The target is a Toprim domain-containing protein from Bacillota.

Target sequence: MRGSDKRYAFSLPANGDNTELHLFESAIDLLSYCTLAQLQGKDWRQVHLLSLAGIHGPAADKDESAIPVALLSYLNCYPQIQRLALHLDNDEPGRLAAAMIQQQLGQTYSTVNAPPARKDVNDDLMVYRKQREAASR

Starting binder sequence: ESLTKEEVEERIEEVREYVKEIMKQVGESLSKLYKDGDDEEEAEEQLELSQEILDEYLERAEEKIRKLAKKR

Backbone model:
């Protein structure tokens, strides 16, 4: 019952003047992405990472036709950002939110829709670990 | 925006509770996917990285909040 969700959206700024922002539906997805990147030998500190939802569910924005406040606030704080990678959940609400972001921001930013293969990034991490385990022996 | 010392401490506590909730959910997610002790190394790695990231986030958030304290 706390009204602090929008002021404390979870984010990790990139090192230096990097221009790429990766968007996730939840903090768990963002953290799973970092783990996945590390396992793949990629440096997740080279990009901006932002969770659009609060800790639980879709509480960040109920109006699917509007750009989430957390995203607009972040872009205002980091005007060097030029590229957006969208990793929202692979379900109807996530696909609609991603499409809306691309439609409304795609004239200003280079946008790429990169949804997870399964429902969310955390599920993709779990599948990756199991596949890597099987492949290693 | 300018905050009293009490308001600074209250906001820091809110962020700490937020971080605790995120770590709780990470742990619950891992418990559902890793059931046999054989997966504990992967779970430990994800927990350790998540904790490191959240500690860095918390430090950054506390610094920002303390800068909102009333200046001399």
């Amino acid at each position: 019952m706390r009204g602090s969700d929008k002021r404390y959206a979870f984010s990790l700024p990139a090192n230096g003047d990097n221009t790429e922002l990766h968007l996730f539906e939840s903090a768990i997805d963002l953290l799973s992405y970092c783990t996945l990147a590390q396992l793949q030998g990629k440096d997740w500190r080279q990009v901006h990472l932002l969770s659009l939802a609060g800790i639980h569910g879709p509480a960040a924005d109920k109006d699917e036709s509007a750009i989430p406040v957390a995203l607009l606030s972040y872009l205002n704080c980091y005007p060097q950002i030029q590229r957006l990678a969208l990793h929202l959940d692979n379900d109807e609400p996530g696909r609609l939110a991603a499409a809306m972001i691309q439609q409304q921001l795609g004239q200003t930013y280079s946008t790429v829709n990169a949804p997870p293969a399964r429902k969310d990034v955390n599920d993709d991490l779990m599948v990756y670990r199991k596949q890597r385990e099987a492949a290693s022996r | 925006e300018s905050l009293t010392k009490e308001e600074v401490e209250e906001r820091i506590e809110e962020v700490r509770e937020y971080v605790k909730e995120i770590m709780k959910q990470v742990g619950e997610s891992l418990s559902k996917l890793y059931k046999d002790g054989d997966d504990e190394e992967e779970a430990e790695e994800q927990l350790e990285l998540s904790q490191e990231i959240l500690d860095e986030y918390l430090e950054r958030a506390e610094e920002k909040i303390r800068k909102l304290a009333k200046k001399r």

Every structure and every change in binding described here is a computational prediction, with no laboratory measurement behind it.

## Mutant 1: Tyr18Trp and Leu49Phe

The starting binder serves as the first template. Its Tyr18, in helix 1, rests against target Phe10 and Ile55, while its Leu49, in helix 2, meets target Thr35 and Gln38. Together, Tyr18Trp and Leu49Phe give a predicted loss, and the template stays as it is.

Trp18 trades target Phe10 for Tyr8, and Phe49 adds target Cys34 and Trp44. Farther along, binder Arg60 lets go of target Ser11 and Pro13. The loss cannot be assigned to either swap alone.

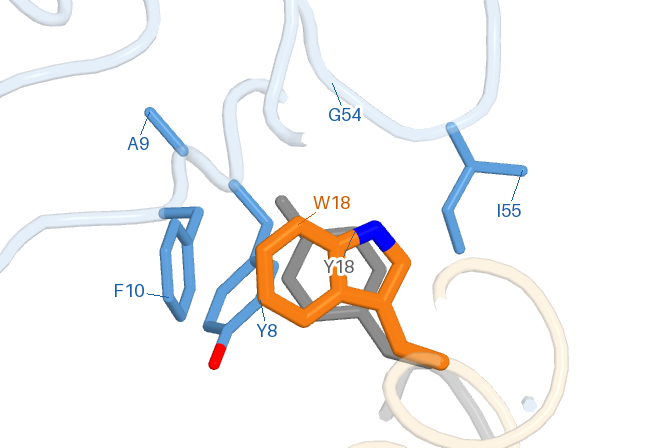
Tyr18Trp, with the old side chain in gray, the new one in orange, and target residues including Tyr8, Phe10 and Ile55 in blue. Here and below, any dashes link polar atoms that lie close in one sampled model; the text follows the consensus of the predictions, so the two can differ.

## Mutant 2: Glu1Asp

Glu1Asp shortens the acidic side chain at the binder's N-terminus, which has no lasting contact with the target. The swap is expected to hurt. Asp1 is just as detached, and although binder Arg60 slips off target Pro13, the contacts offer no clear explanation.

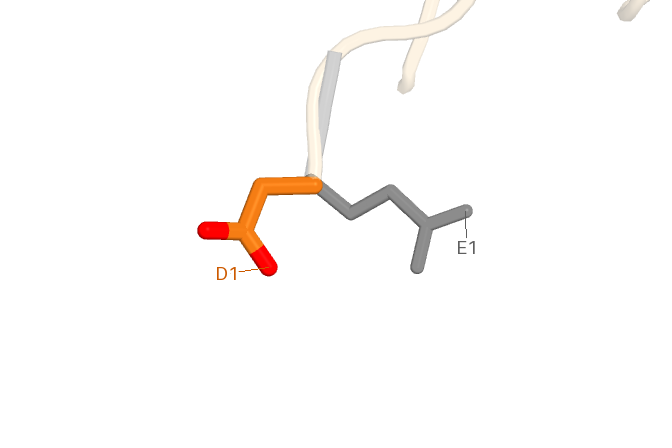
Glu1Asp, with the old binder laid onto the new pose and no target residue near enough to draw.

## Mutant 3: Ile53Val

Ile53Val trims a helix 2 residue that sits among the target's nonpolar Leu12, Leu31, Cys34 and Trp44. The result is a predicted loss.

Val53 no longer reaches target Leu12, suggesting that it underfills this patch. Neighboring contacts also rearrange: binder Glu45 gains a salt bridge to target Arg129, but binder Gln46 leaves target Thr35, and binder Arg60 leaves target Ser11 and Pro13.

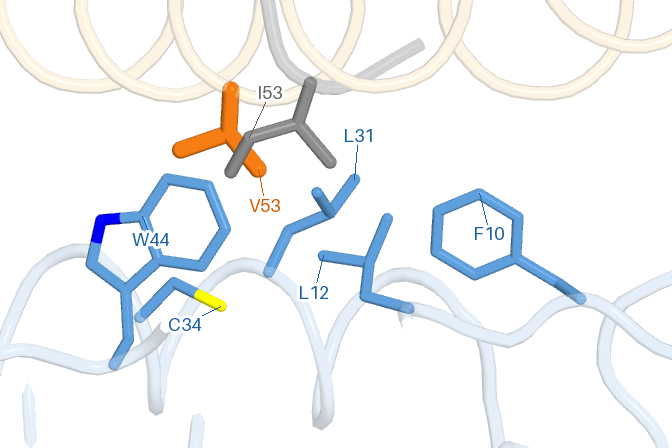
Ile53Val among target Phe10, Leu12, Leu31, Cys34 and Trp44.

## Mutant 4: Gln25Arg

Binder Gln25, in helix 1, lies against target Ile28. Gln25Arg brings a large predicted loss, and the binder can no longer be placed reliably on the target. A long, charged side chain may be hard to accommodate beside a nonpolar isoleucine, though there are no dependable contacts to confirm this.

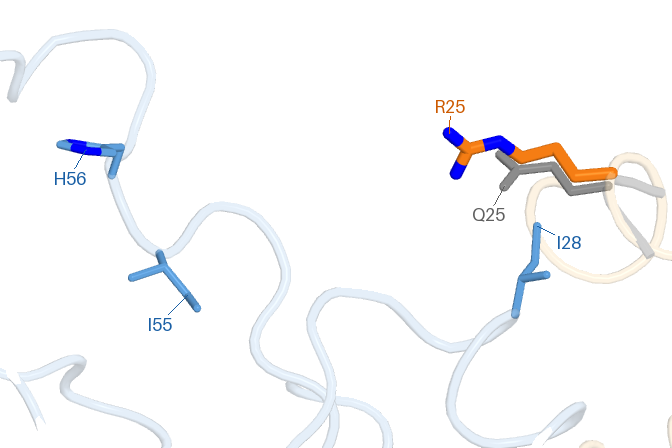
Gln25Arg near target Ile28, Ile55 and His56.

## Mutant 5: Leu54Trp

Leu54Trp puts an indole ring in helix 2, where leucine touches target Phe10 and Leu31. It is expected to hurt badly, and no trustworthy arrangement of the complex emerges. Both side chains are hydrophobic, so size is the likelier problem: the space may be too tight for a broad, rigid ring system.

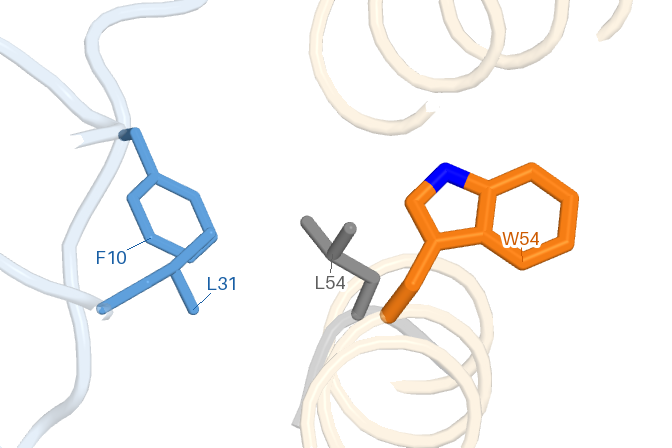
Leu54Trp laid onto the template's pose, beside target Phe10 and Leu31.

## Mutant 6: Glu14Tyr and Glu56Trp

Binder Glu14, in helix 1, only grazes target Tyr8, whereas binder Glu56, in helix 2, forms a salt bridge with target Arg45. Making both aromatic, through Glu14Tyr and Glu56Trp, produces a predicted loss.

Tyr14 now lies against target Met1, Tyr8 and Ile55, and Trp56 against target Leu12 and Pro13. The salt bridge is gone, as are binder Arg60's contacts with target Ser11 and Pro13. The added packing may not repay these losses, but the two swaps' effects cannot be separated.

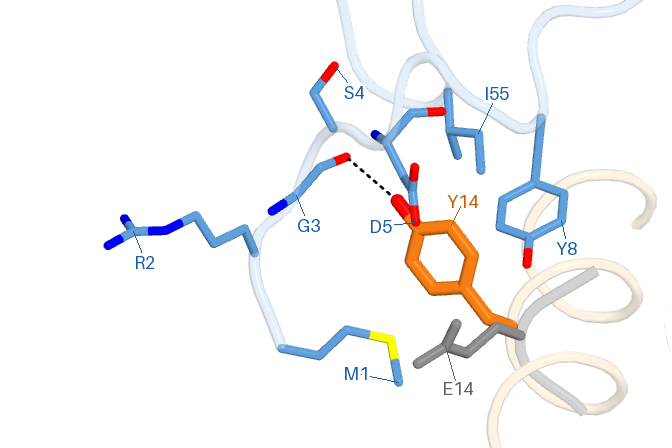
Glu14Tyr with target residues including Met1, Tyr8 and Ile55.

## Mutant 7: Ile53Glu

Ile53Glu introduces a carboxylate where isoleucine contacts target Leu12, Leu31, Cys34 and Trp44. The predicted loss is large, and the binder's position becomes uncertain. Burying a charge means stripping away its water, and this nonpolar patch probably offers little in return. That would explain why glutamate fares worse here than valine.

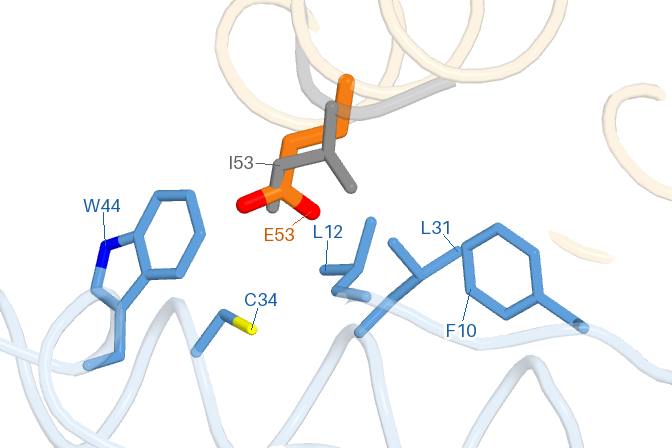
Ile53Glu laid onto the template's pose, among target Phe10, Leu12, Leu31, Cys34 and Trp44.

## Mutant 8: Ser50Met

Ser50Met lengthens a small polar residue of helix 2 that just brushes target Leu31. The swap is expected to help, and this mutant becomes the template.

Met50 settles against target Ile28, Leu31 and Ser32, its flexible, nonpolar chain probably filling space that serine leaves open. The binder also shifts. Its Tyr18 gains hydrogen bonds to the target backbone at Ala9 and Ser11, and its Leu30 reaches target Ile28. Binder Ser29 and Leu33 part from target Asn122 and Met126, while binder Asp39 moves away from the like charge of target Glu133.

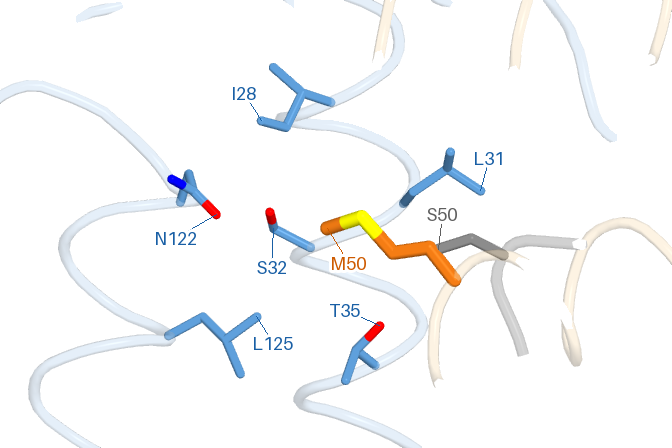
Ser50Met with target residues including Ile28, Leu31 and Ser32.

## Mutant 9: Glu21Tyr and Leu49Phe

In the new template, Glu21 of helix 1 has no stable partner on the target, and Leu49 touches target Thr35. Glu21Tyr with Leu49Phe yields a predicted gain, and both swaps are carried forward.

Tyr21 stays out of contact, while Phe49 spreads across target Cys34, Thr35, Gln38 and Trp44. The binder shifts again, restoring its Ser29 hydrogen bond to target Asn122 and giving up the contacts its Tyr18 and Leu30 had just gained. Phe49 is the more obvious contributor, but this pair does not isolate it, and the same swap accompanies a loss in mutant 1.

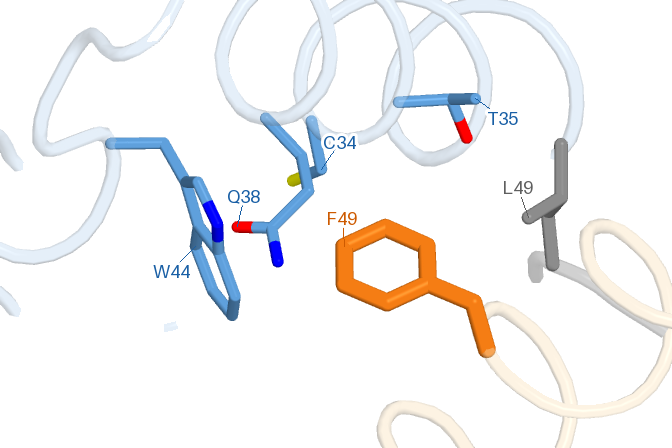
Leu49Phe beside target Cys34, Thr35, Gln38 and Trp44.

## Mutant 10: Phe49Ala

Phe49Ala removes the ring that covers target Cys34, Thr35, Gln38 and Trp44. A large predicted loss follows.

Ala49 scarcely reaches target Gln38. Elsewhere, binder Ser29 and Tyr57 lose their hydrogen bonds to the target, and binder Ile53 leaves target Leu12. This single swap shows that the template depends on Phe49, probably because the ring both buries surface and steadies the binder's position.

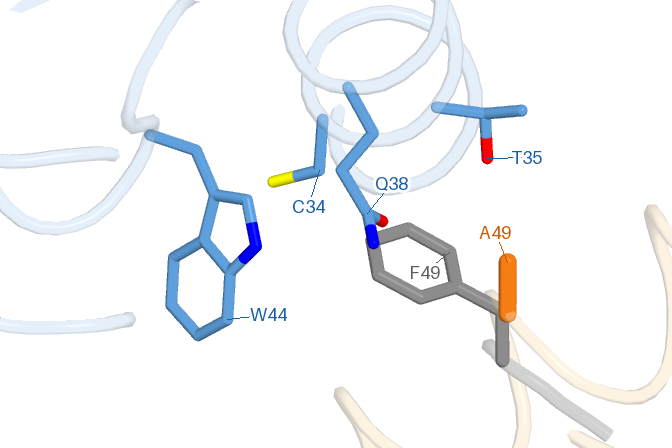
Phe49Ala beside target Cys34, Thr35, Gln38 and Trp44.

## Mutant 11: Glu56Leu

Glu56Leu replaces the binder's salt-bridge partner for target Arg45 with a hydrocarbon side chain. It is expected to hurt.

Leu56 finds target Trp44, but the charge pair disappears, binder Gln46 leaves target Thr35, and binder Arg60 releases target Ser11 and Pro13. Taken with the tryptophan of mutant 6, this suggests that a complementary charge serves position 56 better than extra nonpolar surface.

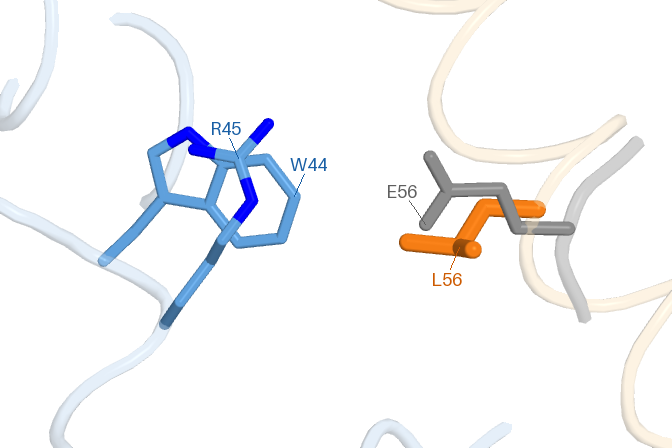
Glu56Leu next to target Trp44 and Arg45.

## Mutant 12: Ser29Glu and Leu54Arg

Binder Ser29, in helix 1, hydrogen-bonds to target Asn122, and binder Leu54 leans on target Phe10 and Leu31. Ser29Glu and Leu54Arg put a charge at each site. The pair is expected to hurt greatly, leaving no reliable model of the complex.

Arginine seems poorly suited to the nonpolar surroundings of position 54, and glutamate may be too long to take over serine's hydrogen bond. Either or both could be responsible.

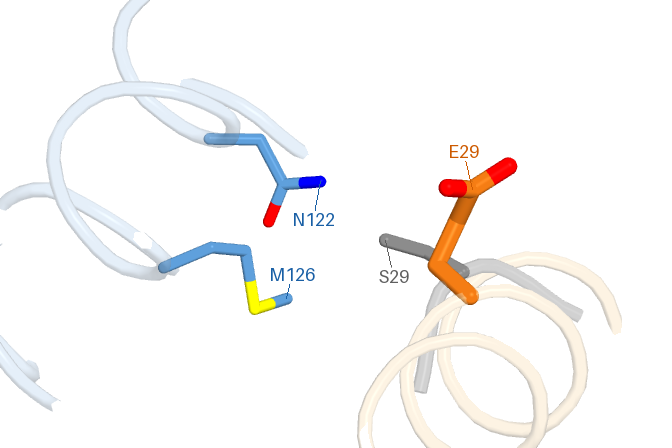
Ser29Glu near target Asn122 and Met126.

## Mutant 13: Lys32Arg

Lys32Arg keeps the positive charge of a helix 1 residue that does not consistently touch the target. Predicted binding is essentially unchanged, so the template keeps lysine. Arg32 does form a salt bridge with target Asp123, but at the edge of an interface, where water competes for both charges, such a pair may be worth little.

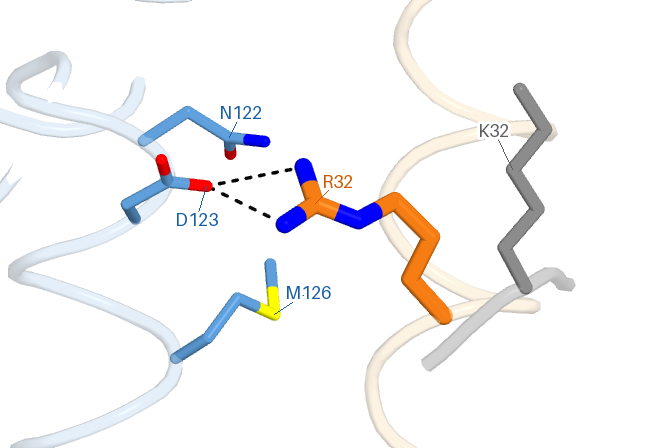
Lys32Arg near target Asn122, Asp123 and Met126.

## Mutant 14: Tyr57Trp

Binder Tyr57, in helix 2, lies on target Phe10 and hydrogen-bonds to the backbone of target Tyr8. Tyr57Trp is predicted to be about neutral and is not adopted.

Trp57 retains the Phe10 contact without the hydrogen bond, and binder Leu30 picks up target Met126. Aromatic packing may be the main job at this position, or small gains and losses may cancel.

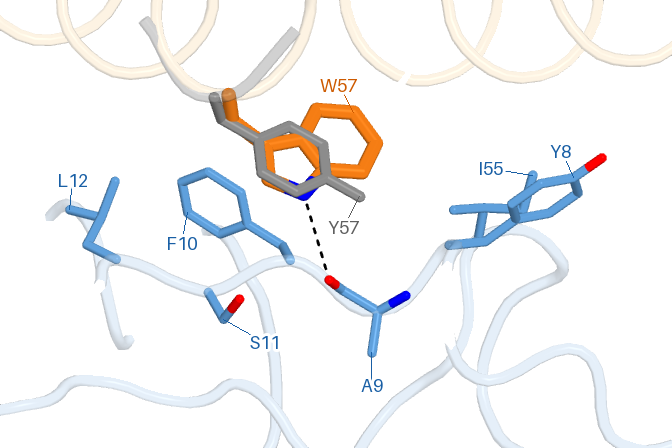
Tyr57Trp with target residues including Tyr8, Ala9 and Phe10.

## Mutant 15: Phe49Glu

Phe49Glu substitutes an acid for the ring lying over target Cys34, Thr35, Gln38 and Trp44. The outcome is a large predicted loss.

Glu49 abandons that surface and forms a salt bridge with target Arg129. Binder Ser29 also loses its bond to target Asn122, and binder Gln46 leaves target Thr35. As with alanine, the missing ring is the likely cause, and a new charge pair does not make up for it.

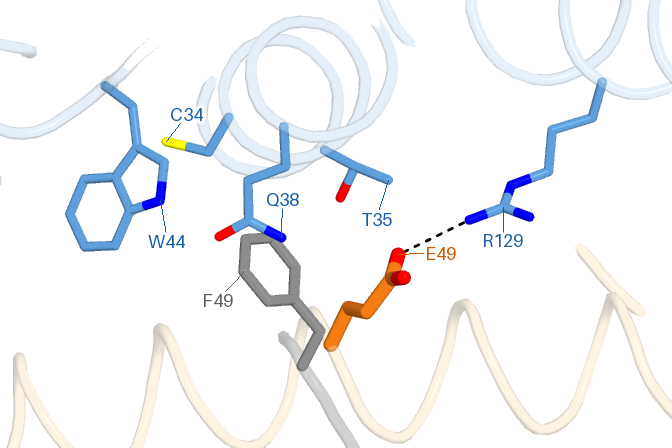
Phe49Glu with target Cys34, Thr35, Gln38, Trp44 and Arg129.

## Mutant 16: Gln46Tyr

In the template, Gln46 of helix 2 touches target Thr35 and hydrogen-bonds to target Arg129. Gln46Tyr is expected to hurt.

Tyr46 packs more widely, against target Thr35, Leu39, Leu125 and Arg129, but lacks the hydrogen bond. Farther along the helix, binder Tyr57 and Arg60 lose their bonds to the target backbone, and Arg60 comes off target Pro13. The bulkier ring may nudge the helix enough to disturb these distant contacts.

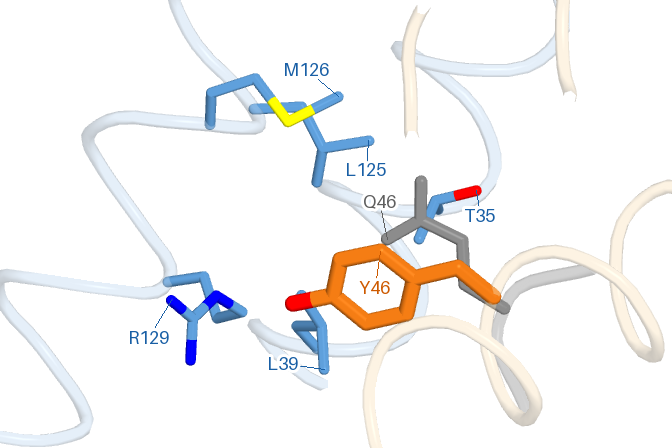
Gln46Tyr among target Thr35, Leu39, Leu125, Met126 and Arg129.

## Mutant 17: Arg60Asn

Arg60Asn shortens the helix 2 residue that hydrogen-bonds to the backbone of target Ser11 and rests on target Pro13. It gives a predicted loss. Asn60 makes no persistent contact with the target. Its amide can donate hydrogen bonds, but presumably cannot span the gap.

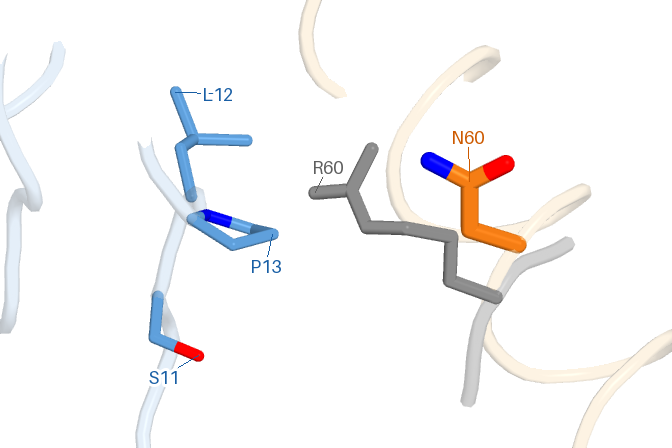
Arg60Asn near target Ser11, Leu12 and Pro13.

## Mutant 18: Arg60His

Arg60His places an imidazole ring where arginine meets target Ser11 and Pro13. This swap, too, is expected to hurt. Like asparagine, histidine fails to hold on to the target, which points to a need for arginine's reach and perhaps its charged tip.

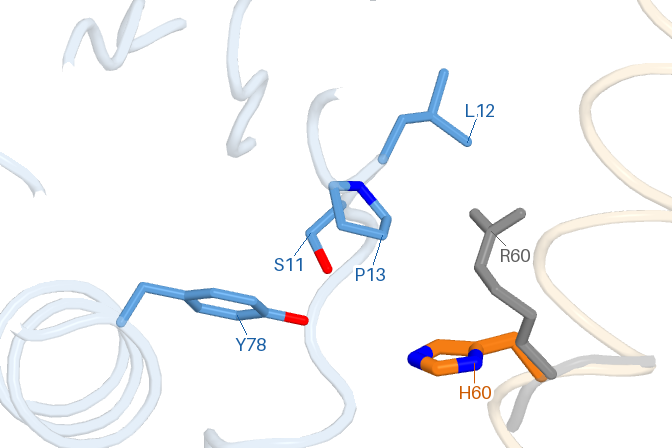
Arg60His near target Ser11, Leu12, Pro13 and Tyr78.

## Mutant 19: Leu54Val

Leu54Val shrinks the side chain facing target Phe10 and Leu31 while keeping it nonpolar. The result is a predicted gain, and the swap joins the template.

Val54 touches the same target residues, so the contacts alone do not explain the improvement. A more compact side chain may let the helix seat more comfortably, an idea consistent with the large losses for tryptophan and for the pair containing arginine.

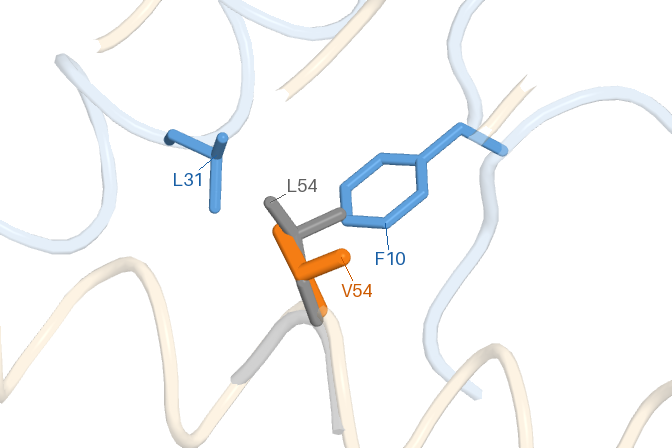
Leu54Val beside target Phe10 and Leu31.

## What the target favors

The best design is mutant 19, which carries Glu21Tyr, Leu49Phe, Ser50Met and Leu54Val. It shows a large predicted gain over the start, and its interface is modelled with confidence.

Final binder sequence: ESLTKEEVEERIEEVREYVKYIMKQVGESLSKLYKDGDDEEEAEEQLEFMQEIVDEYLERAEEKIRKLAKKR

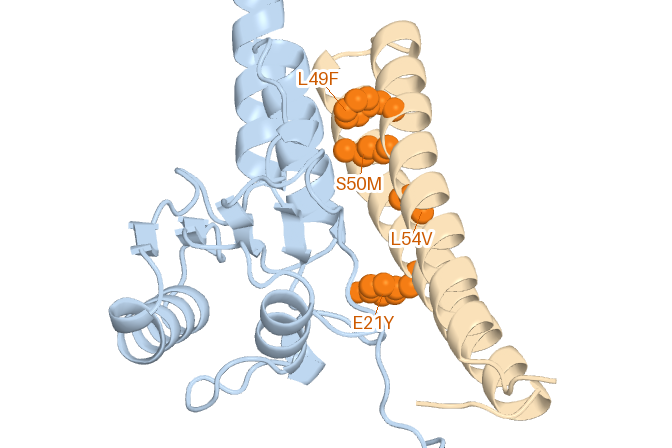
The final complex, with the target in pale blue, the binder in pale orange and the side chains that differ from the start as orange spheres.

The predictions favor a closely fitted nonpolar core on binder helix 2. Position 49 wants an aromatic ring over target Cys34, Thr35, Gln38 and Trp44, and position 50 a long, flexible side chain against target Ile28 and Leu31. Position 53 prefers isoleucine, which reaches target Leu12, while position 54 prefers compact valine beside target Phe10 and Leu31. From helix 1, Val15, Tyr18, Ile22 and Val26 extend the packing across target Tyr8, Phe10, Ile55, Ala27 and Ile28, although none is tested alone.

Around this core, the predictions favor keeping binder Gln46 bonded to target Arg129, binder Glu56 paired with target Arg45, and the long binder Arg60 within reach of target Pro13. Binder position 57 accepts either tyrosine or tryptophan against target Phe10.

They disfavor acids at binder positions 49 and 53, arginine at 25, bulk at 54, and shorter side chains at 49, 53 and 60. New contacts are not enough in themselves: an added salt bridge at the edge brings no predicted gain, and extra packing that displaces the polar interactions at 46 or 56 is expected to hurt.